# Mutating a nanobody against caspase recruitment domain family member 18

Target sequence: MADKTLRKKRNLFIHSVGEGTINALLDDLLEDGVISQEEMYKVRYENSTVMDKARVLIDFVIGKGPRASQKFIKHLCEEDPELAWKLCLHL

Starting nanobody: QVQLQESGGGLVQPGGSLRLSCAASGSTISGKLVGWYRQAPGKQREPVAISVSVGTTLYAEPVKGRFTISRDNAQNKVYLQMNSLKPEDTAVYYCWLQDLDEWQQSWGQGTQVTVSS

Modelled complex:
Amino acid sequence: MADKTLRKKRNLFIHSVGEGTINALLDDLLEDGVISQEEMYKVRYENSTVMDKARVLIDFVIGKGPRASQKFIKHLCEEDPELAWKLCLHL
Amino acid sequence: QVQLQESGGGLVQPGGSLRLSCAASGSTISGKLVGWYRQAPGKQREPVAISVSVGTTLYAEPVKGRFTISRDNAQNKVYLQMNSLKPEDTAVYYCWLQDLDEWQQSWGQGTQVTVSS
């Protein structure tokens, strides 16, 4: 299931993702209703490092379950296909 | 569900070229990830090339600059142009599709590519 896949790839995502990709994912997930405005605000503005933003974001998504995780993976493949390849999320 | 059928495999000398084709039926490839995996004897199946969208493609490092994936959404086909073939490219090549909305994958039956003198 997609949330288990994200859980396995959590550390690699956190250490590999750039801020530009995080911002694109936030916009996509907000539009999809996967995250709230409050959650988007916390990731974007209440975490100072890129790694902390990544950590908070992926943990929000994982905690919301397999459908939220599927949408996250879809957006990541579209927004940062090289990172998605590195994480083997296209499987 | 989507059915995938490969063609174009064969025996070729090192340095040669082949073009693989994959015909999809049962659903459109538009909006889906499509690509090619390969499996050599005794090895795990590995990704070779993936088309994320019309303008976005990714390649495994050993094939960069030698292989080109393309998709034709109108004809529901995926292609792999393989140039400068090497013996280590010898494998069964599988057409692959991933529907991320349904979290479903589809695989072709595979086509053999053999690169040998």

The site on caspase recruitment domain family member 18 is mostly helical, including Q70, I73, K74, C77, P81 and W85, and takes in both ends of the chain shown. Numbering is sequential along each chain and follows no antibody scheme. All structures and effects here are computed predictions, plausible but untested by experiment.

## L to K at position 58, Q to H at 98, L to F at 100

What do a charge in CDR2 and two rings in CDR3 do?

The variant is predicted to bind worse and is set aside. It cannot be placed reliably, so the cause is unclear, though the replaced leucines lay against target K74, C77, P81, E82 and W85.

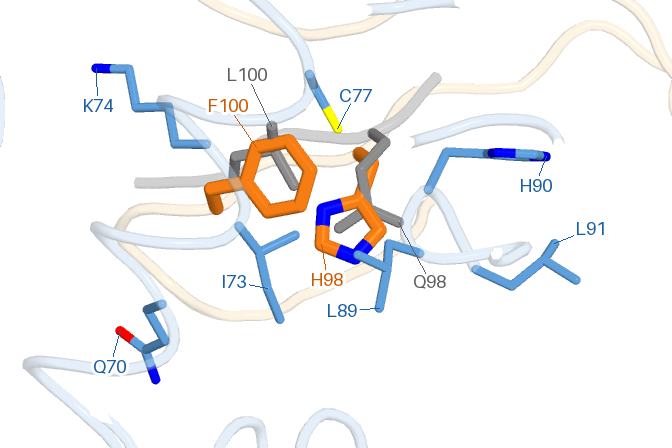
L to F at position 100 and Q to H at 98 (old side chains gray, new orange), with target K74, C77 and L91 in blue. These views use one predicted model apiece and draw its polar contacts as dashes; the discussion ignores those that don't recur across predictions.

## L to K at position 33, V to R at 52, W to L at 96

How do two positive charges and a smaller residue 96 fare?

Computed binding drops sharply, with no dependable pose. Binder L33 and V52 only graze target C77, and long charged replacements may fit poorly there.

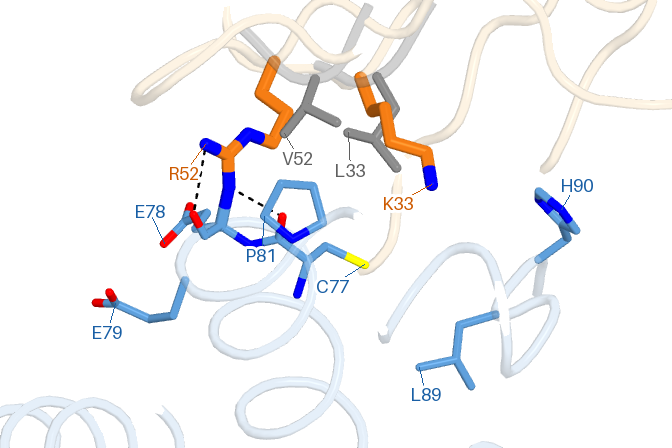
L to K at position 33 and V to R at 52, with target C77, E78 and P81.

## Q to G at position 98

Does removing this CDR3 side chain matter?

The mutation is predicted to be neutral, so the starting design stays. Glutamine and glycine both merely brush target L91, and new contacts from binder L100, D101 and W103 bring no net gain.

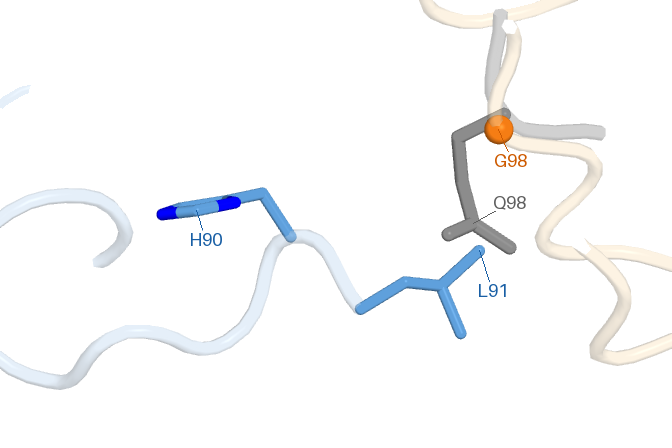
Q to G at position 98, with target H90 and L91.

## L to V at position 58

What happens when this CDR2 side chain shortens?

The variant is predicted to bind better and becomes the current lead. Valine keeps leucine's contact with target W85 but leaves P81 and E82, while binder V52 meets target E78. Less bulk may let the loop settle more comfortably.

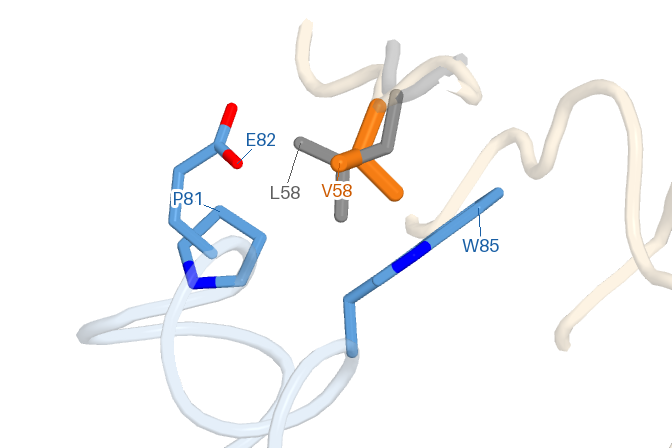
L to V at position 58, with target P81, E82 and W85.

## V to F at position 58

And with an aromatic ring there?

Predicted binding is much weaker, so valine stays. Phenylalanine reaches target P81 and E82 as well as W85, but binder V52 and A60 lose target E78 and W85, respectively. The ring may hold its neighbors off the surface.

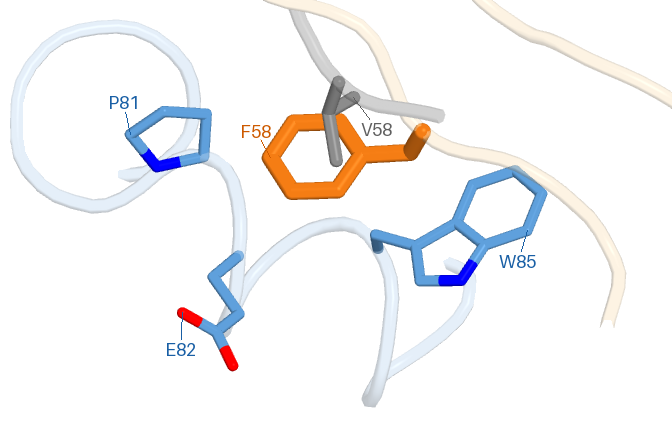
V to F at position 58, with target P81, E82 and W85.

## I to N at position 50, V to Y at 58, W to E at 96

How does the current lead take three more polar side chains?

It is predicted to bind far worse, and no reliable pose emerges. The original residues cover target W85 and H90, a patch that may suit neither added polarity nor bulk at binder position 58.

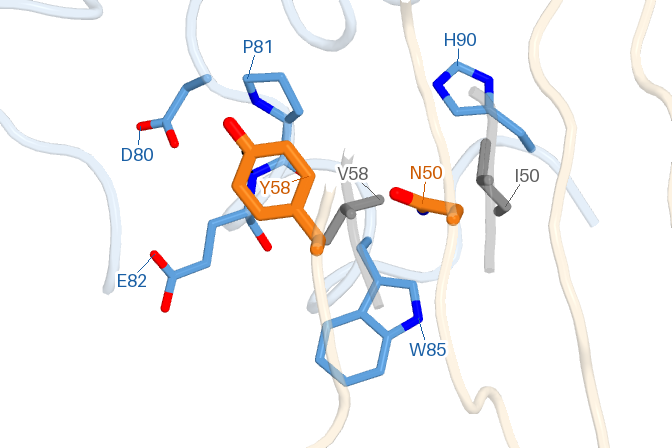
V to Y at position 58 and I to N at 50, with target P81, W85 and H90.

## I to G at position 50

What if position 50 has no side chain?

Computed binding is about unchanged, and isoleucine is retained. It rests on target W85 and H90, whereas glycine only skims W85. Contacts elsewhere come and go, perhaps evening out.

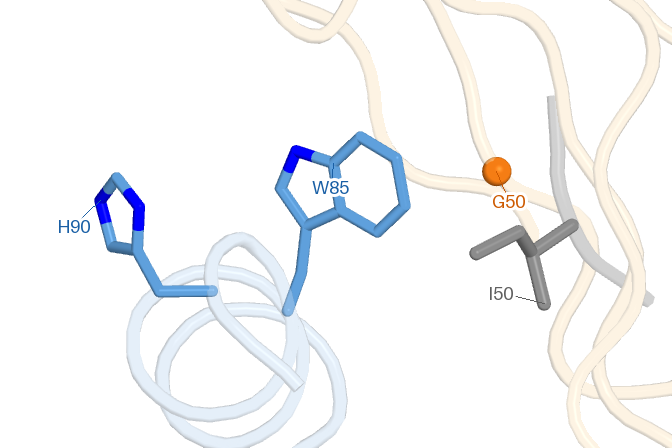
I to G at position 50, with target W85 and H90.

## S to N at position 53, Q to F at 98, L to V at 100

What comes of adding an amide to CDR2 and redistributing bulk in CDR3?

This variant is predicted to bind more tightly and becomes the current lead. Binder F98 lies against target H90 and L91, where glutamine made little contact. V100 keeps target K74 and trades C77 for Q70, while N53 grazes target E78. Binder K64 also gains a salt bridge to target E82. Hydrophobic cover for the target's tail may help, but no mutation is isolated.

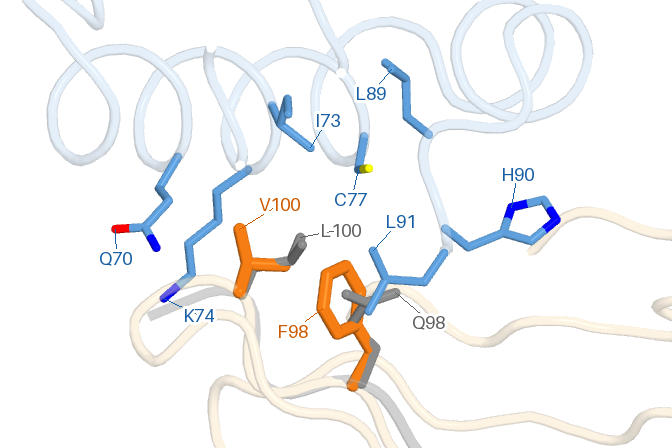
L to V at position 100 and Q to F at 98, with target Q70, K74, H90 and L91.

## S to R at position 30, I to G at 50, V to A at 54

How does glycine 50 behave in company?

Computed binding goes up, and all three mutations carry forward. Binder positions 30 and 54 make no lasting contact before or after, and G50 largely lets go of target W85 and H90. The nanobody shifts, bringing its L33, P47 and V52 onto target C88, L89 and P81, respectively, at the cost of some earlier contacts. Glycine may make room for this, although alone it was neutral in the previous lead.

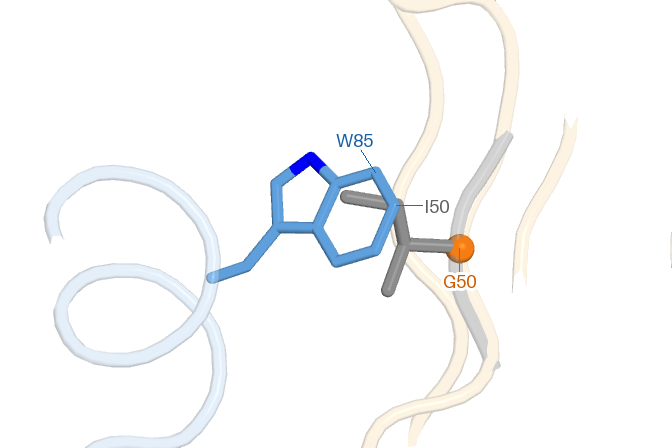
I to G at position 50, with target W85 and the old binder laid onto the new pose.

## G to I at position 50, V to L at 58, V to L at 100

What does restoring three starting residues do?

It is predicted to be strongly deleterious. Binder I50 regains target W85 and L58 adds target P81, but L100 loses target I73. The recent contacts with target C88 and L89 also go, suggesting that the combined bulk obstructs the shifted fit.

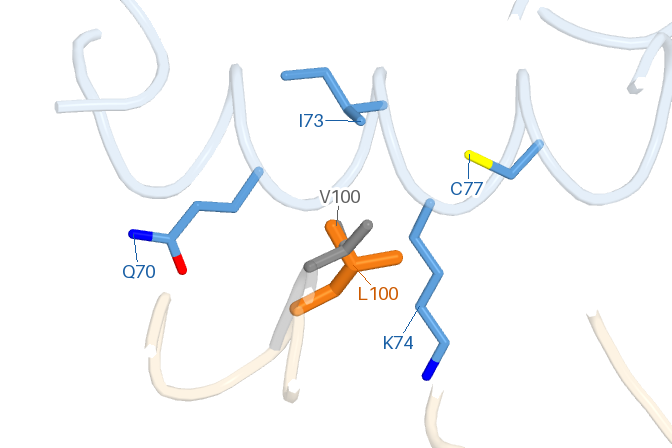
V to L at position 100, with target Q70, I73, K74 and C77.

## T to S at position 56

Does one methyl group in CDR2 make a difference?

Predicted binding holds about level, and threonine stays. Both residues sit against target P81, so the methyl seems dispensable.

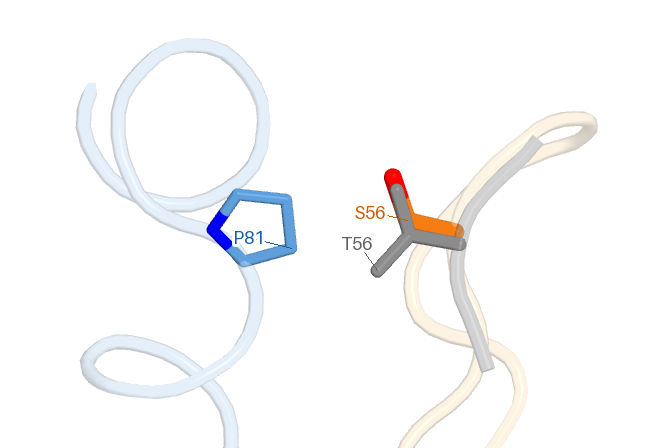
T to S at position 56, with target P81.

## L to I at position 33, F to I at 98, D to Y at 101

What about two isoleucines and a tyrosine?

The variant is predicted to bind far more weakly. In a shifted pose, binder residue 33 moves from target C88 to W85, while I98 keeps target C88 and L91. Uncharged Y101 still touches target K74 and Q70 but loses aspartate's salt bridge to the first and backbone hydrogen bond to the second, a plausible part of the cost.

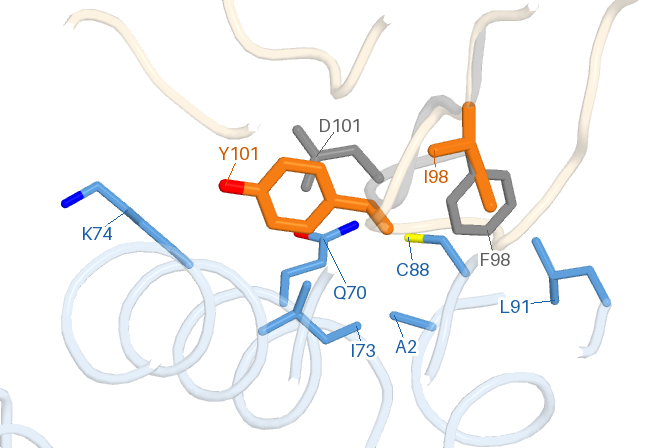
D to Y at position 101 and F to I at 98, with target Q70, K74, C88 and L91 and the old binder laid onto the new pose.

## F to L at position 98

How does leucine compare with the ring?

It is predicted to be beneficial and joins the current lead. Contact with target C88 and L91 persists, and binder Y37 gains a hydrogen bond to the backbone of target H90. Binder V100 and W103 add target Q70 and L91, respectively. The smaller hydrophobic side chain may let its neighbors draw closer.

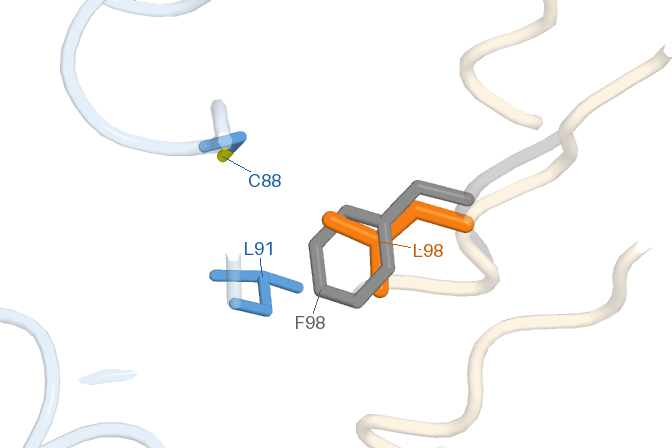
F to L at position 98, with target C88 and L91.

## W to Y at position 103

What does a smaller aromatic do here?

Computed binding goes down steeply, so tryptophan stays. Its double ring spans target M1, A2, T5, Q70, I73 and L91. Tyrosine hydrogen bonds to T5 but misses M1 and L91, and binder Y37 and N53 lose their hydrogen bonds to the target backbone. The broader ring appears to matter more than the new bond.

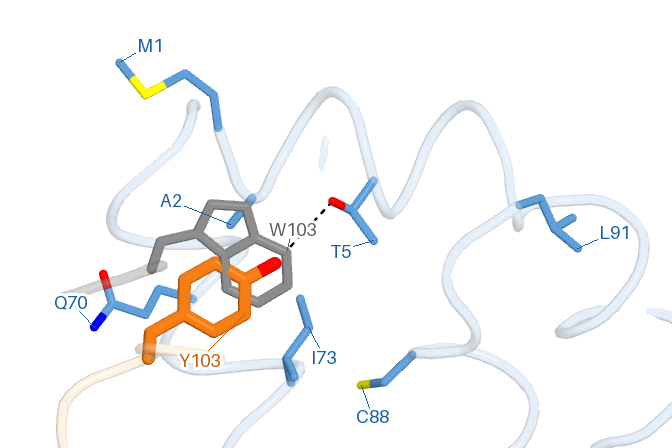
W to Y at position 103, with target M1, T5, I73 and L91.

## G to V at position 31, G to L at 35, V to R at 52

What follows from enlarging three residues in CDR1 and CDR2?

Predicted binding is far weaker, with no trustworthy pose. Binder V52 nestles against target C77, P81 and W85, a largely nonpolar surface that may reject arginine. Replacing the glycines could also strain the nanobody.

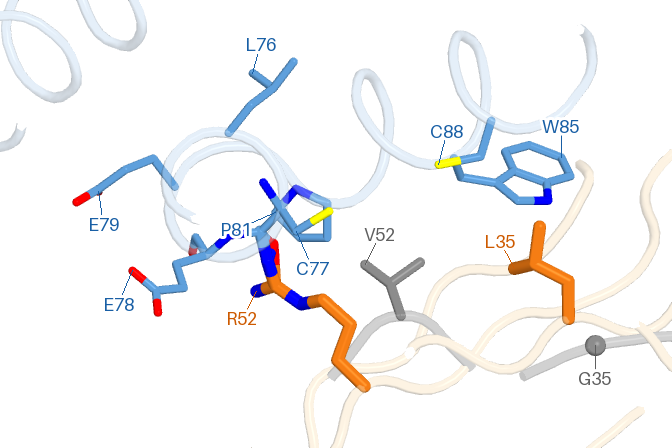
V to R at position 52 and G to L at 35, with target C77, P81 and W85.

## G to S at position 31, G to N at 50, W to Y at 96

How do uncharged polar replacements fare?

The variant is predicted to bind much worse, and its placement is uncertain. Binder W96 leans on target W85 and G50 lies just beside it, so tyrosine and asparagine may upset the fit around that ring.

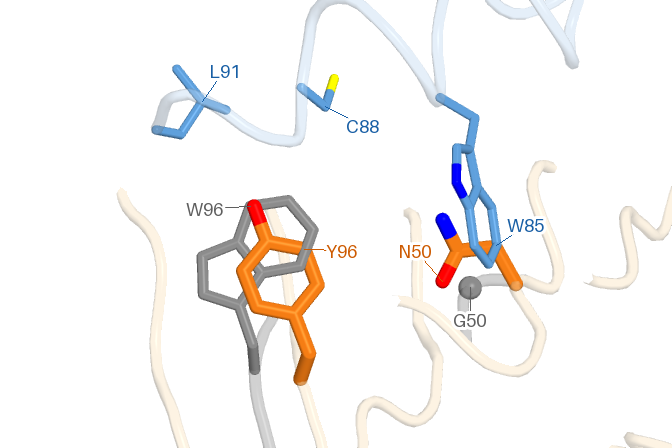
W to Y at position 96 and G to N at 50, with target W85, C88 and L91.

## G to D at position 35, W to G at 96, W to R at 103

What if two tryptophans go and two charges arrive?

The combination is predicted to be highly deleterious and gives no settled pose. It removes the rings that cover target W85 and the patch around target I73, a likely cause, though the three effects cannot be separated.

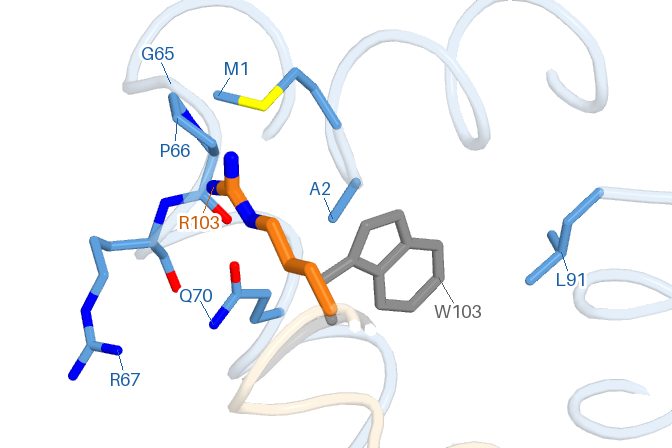
W to R at position 103, with target M1, A2, Q70 and L91 and the variant laid onto the earlier pose.

## What does this target want from a binder?

The best design overall has this sequence: QVQLQESGGGLVQPGGSLRLSCAASGSTIRGKLVGWYRQAPGKQREPVAGSVNAGTTVYAEPVKGRFTISRDNAQNKVYLQMNSLKPEDTAVYYCWLLDVDEWQQSWGQGTQVTVSS

It differs from the start by carrying R30, G50, N53, A54, V58, L98 and V100, and is predicted to bind far better, with a confidently modelled interface.

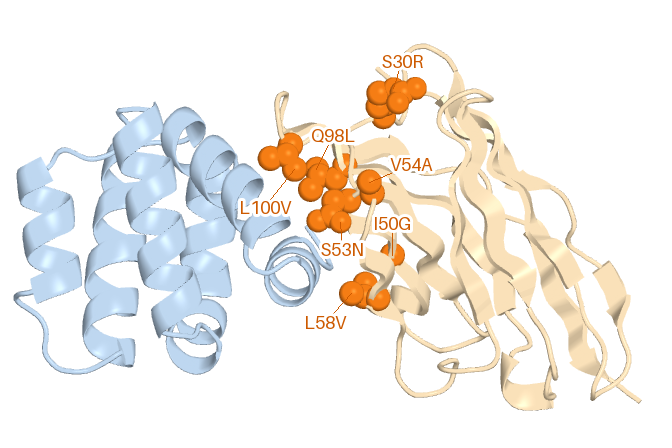
The final complex, target pale blue and binder pale orange, with side chains that differ from the start as orange spheres.

The predictions favor a mostly hydrophobic interface with carefully sized side chains. Single mutations give the clearest evidence: a broad tryptophan at binder position 103 between the target's N-terminus and I73, leucine over phenylalanine at 98 against target C88 and L91, and a compact valine at 58 beside target W85. Binder position 56 accepts threonine or serine.

Combined mutations suggest, less firmly, keeping binder G50 small, V52 and W96 nonpolar around target W85, V100 compact against target I73, and D101 acidic opposite target K74. Binder Y37 and N53 add hydrogen bonds to the target backbone.

The predictions disfavor aromatic bulk at binder position 58, a smaller ring at 103, and combinations that bring charged or polar side chains around target W85. A side chain that touches more of the target can still weaken predicted binding, apparently by displacing its neighbors.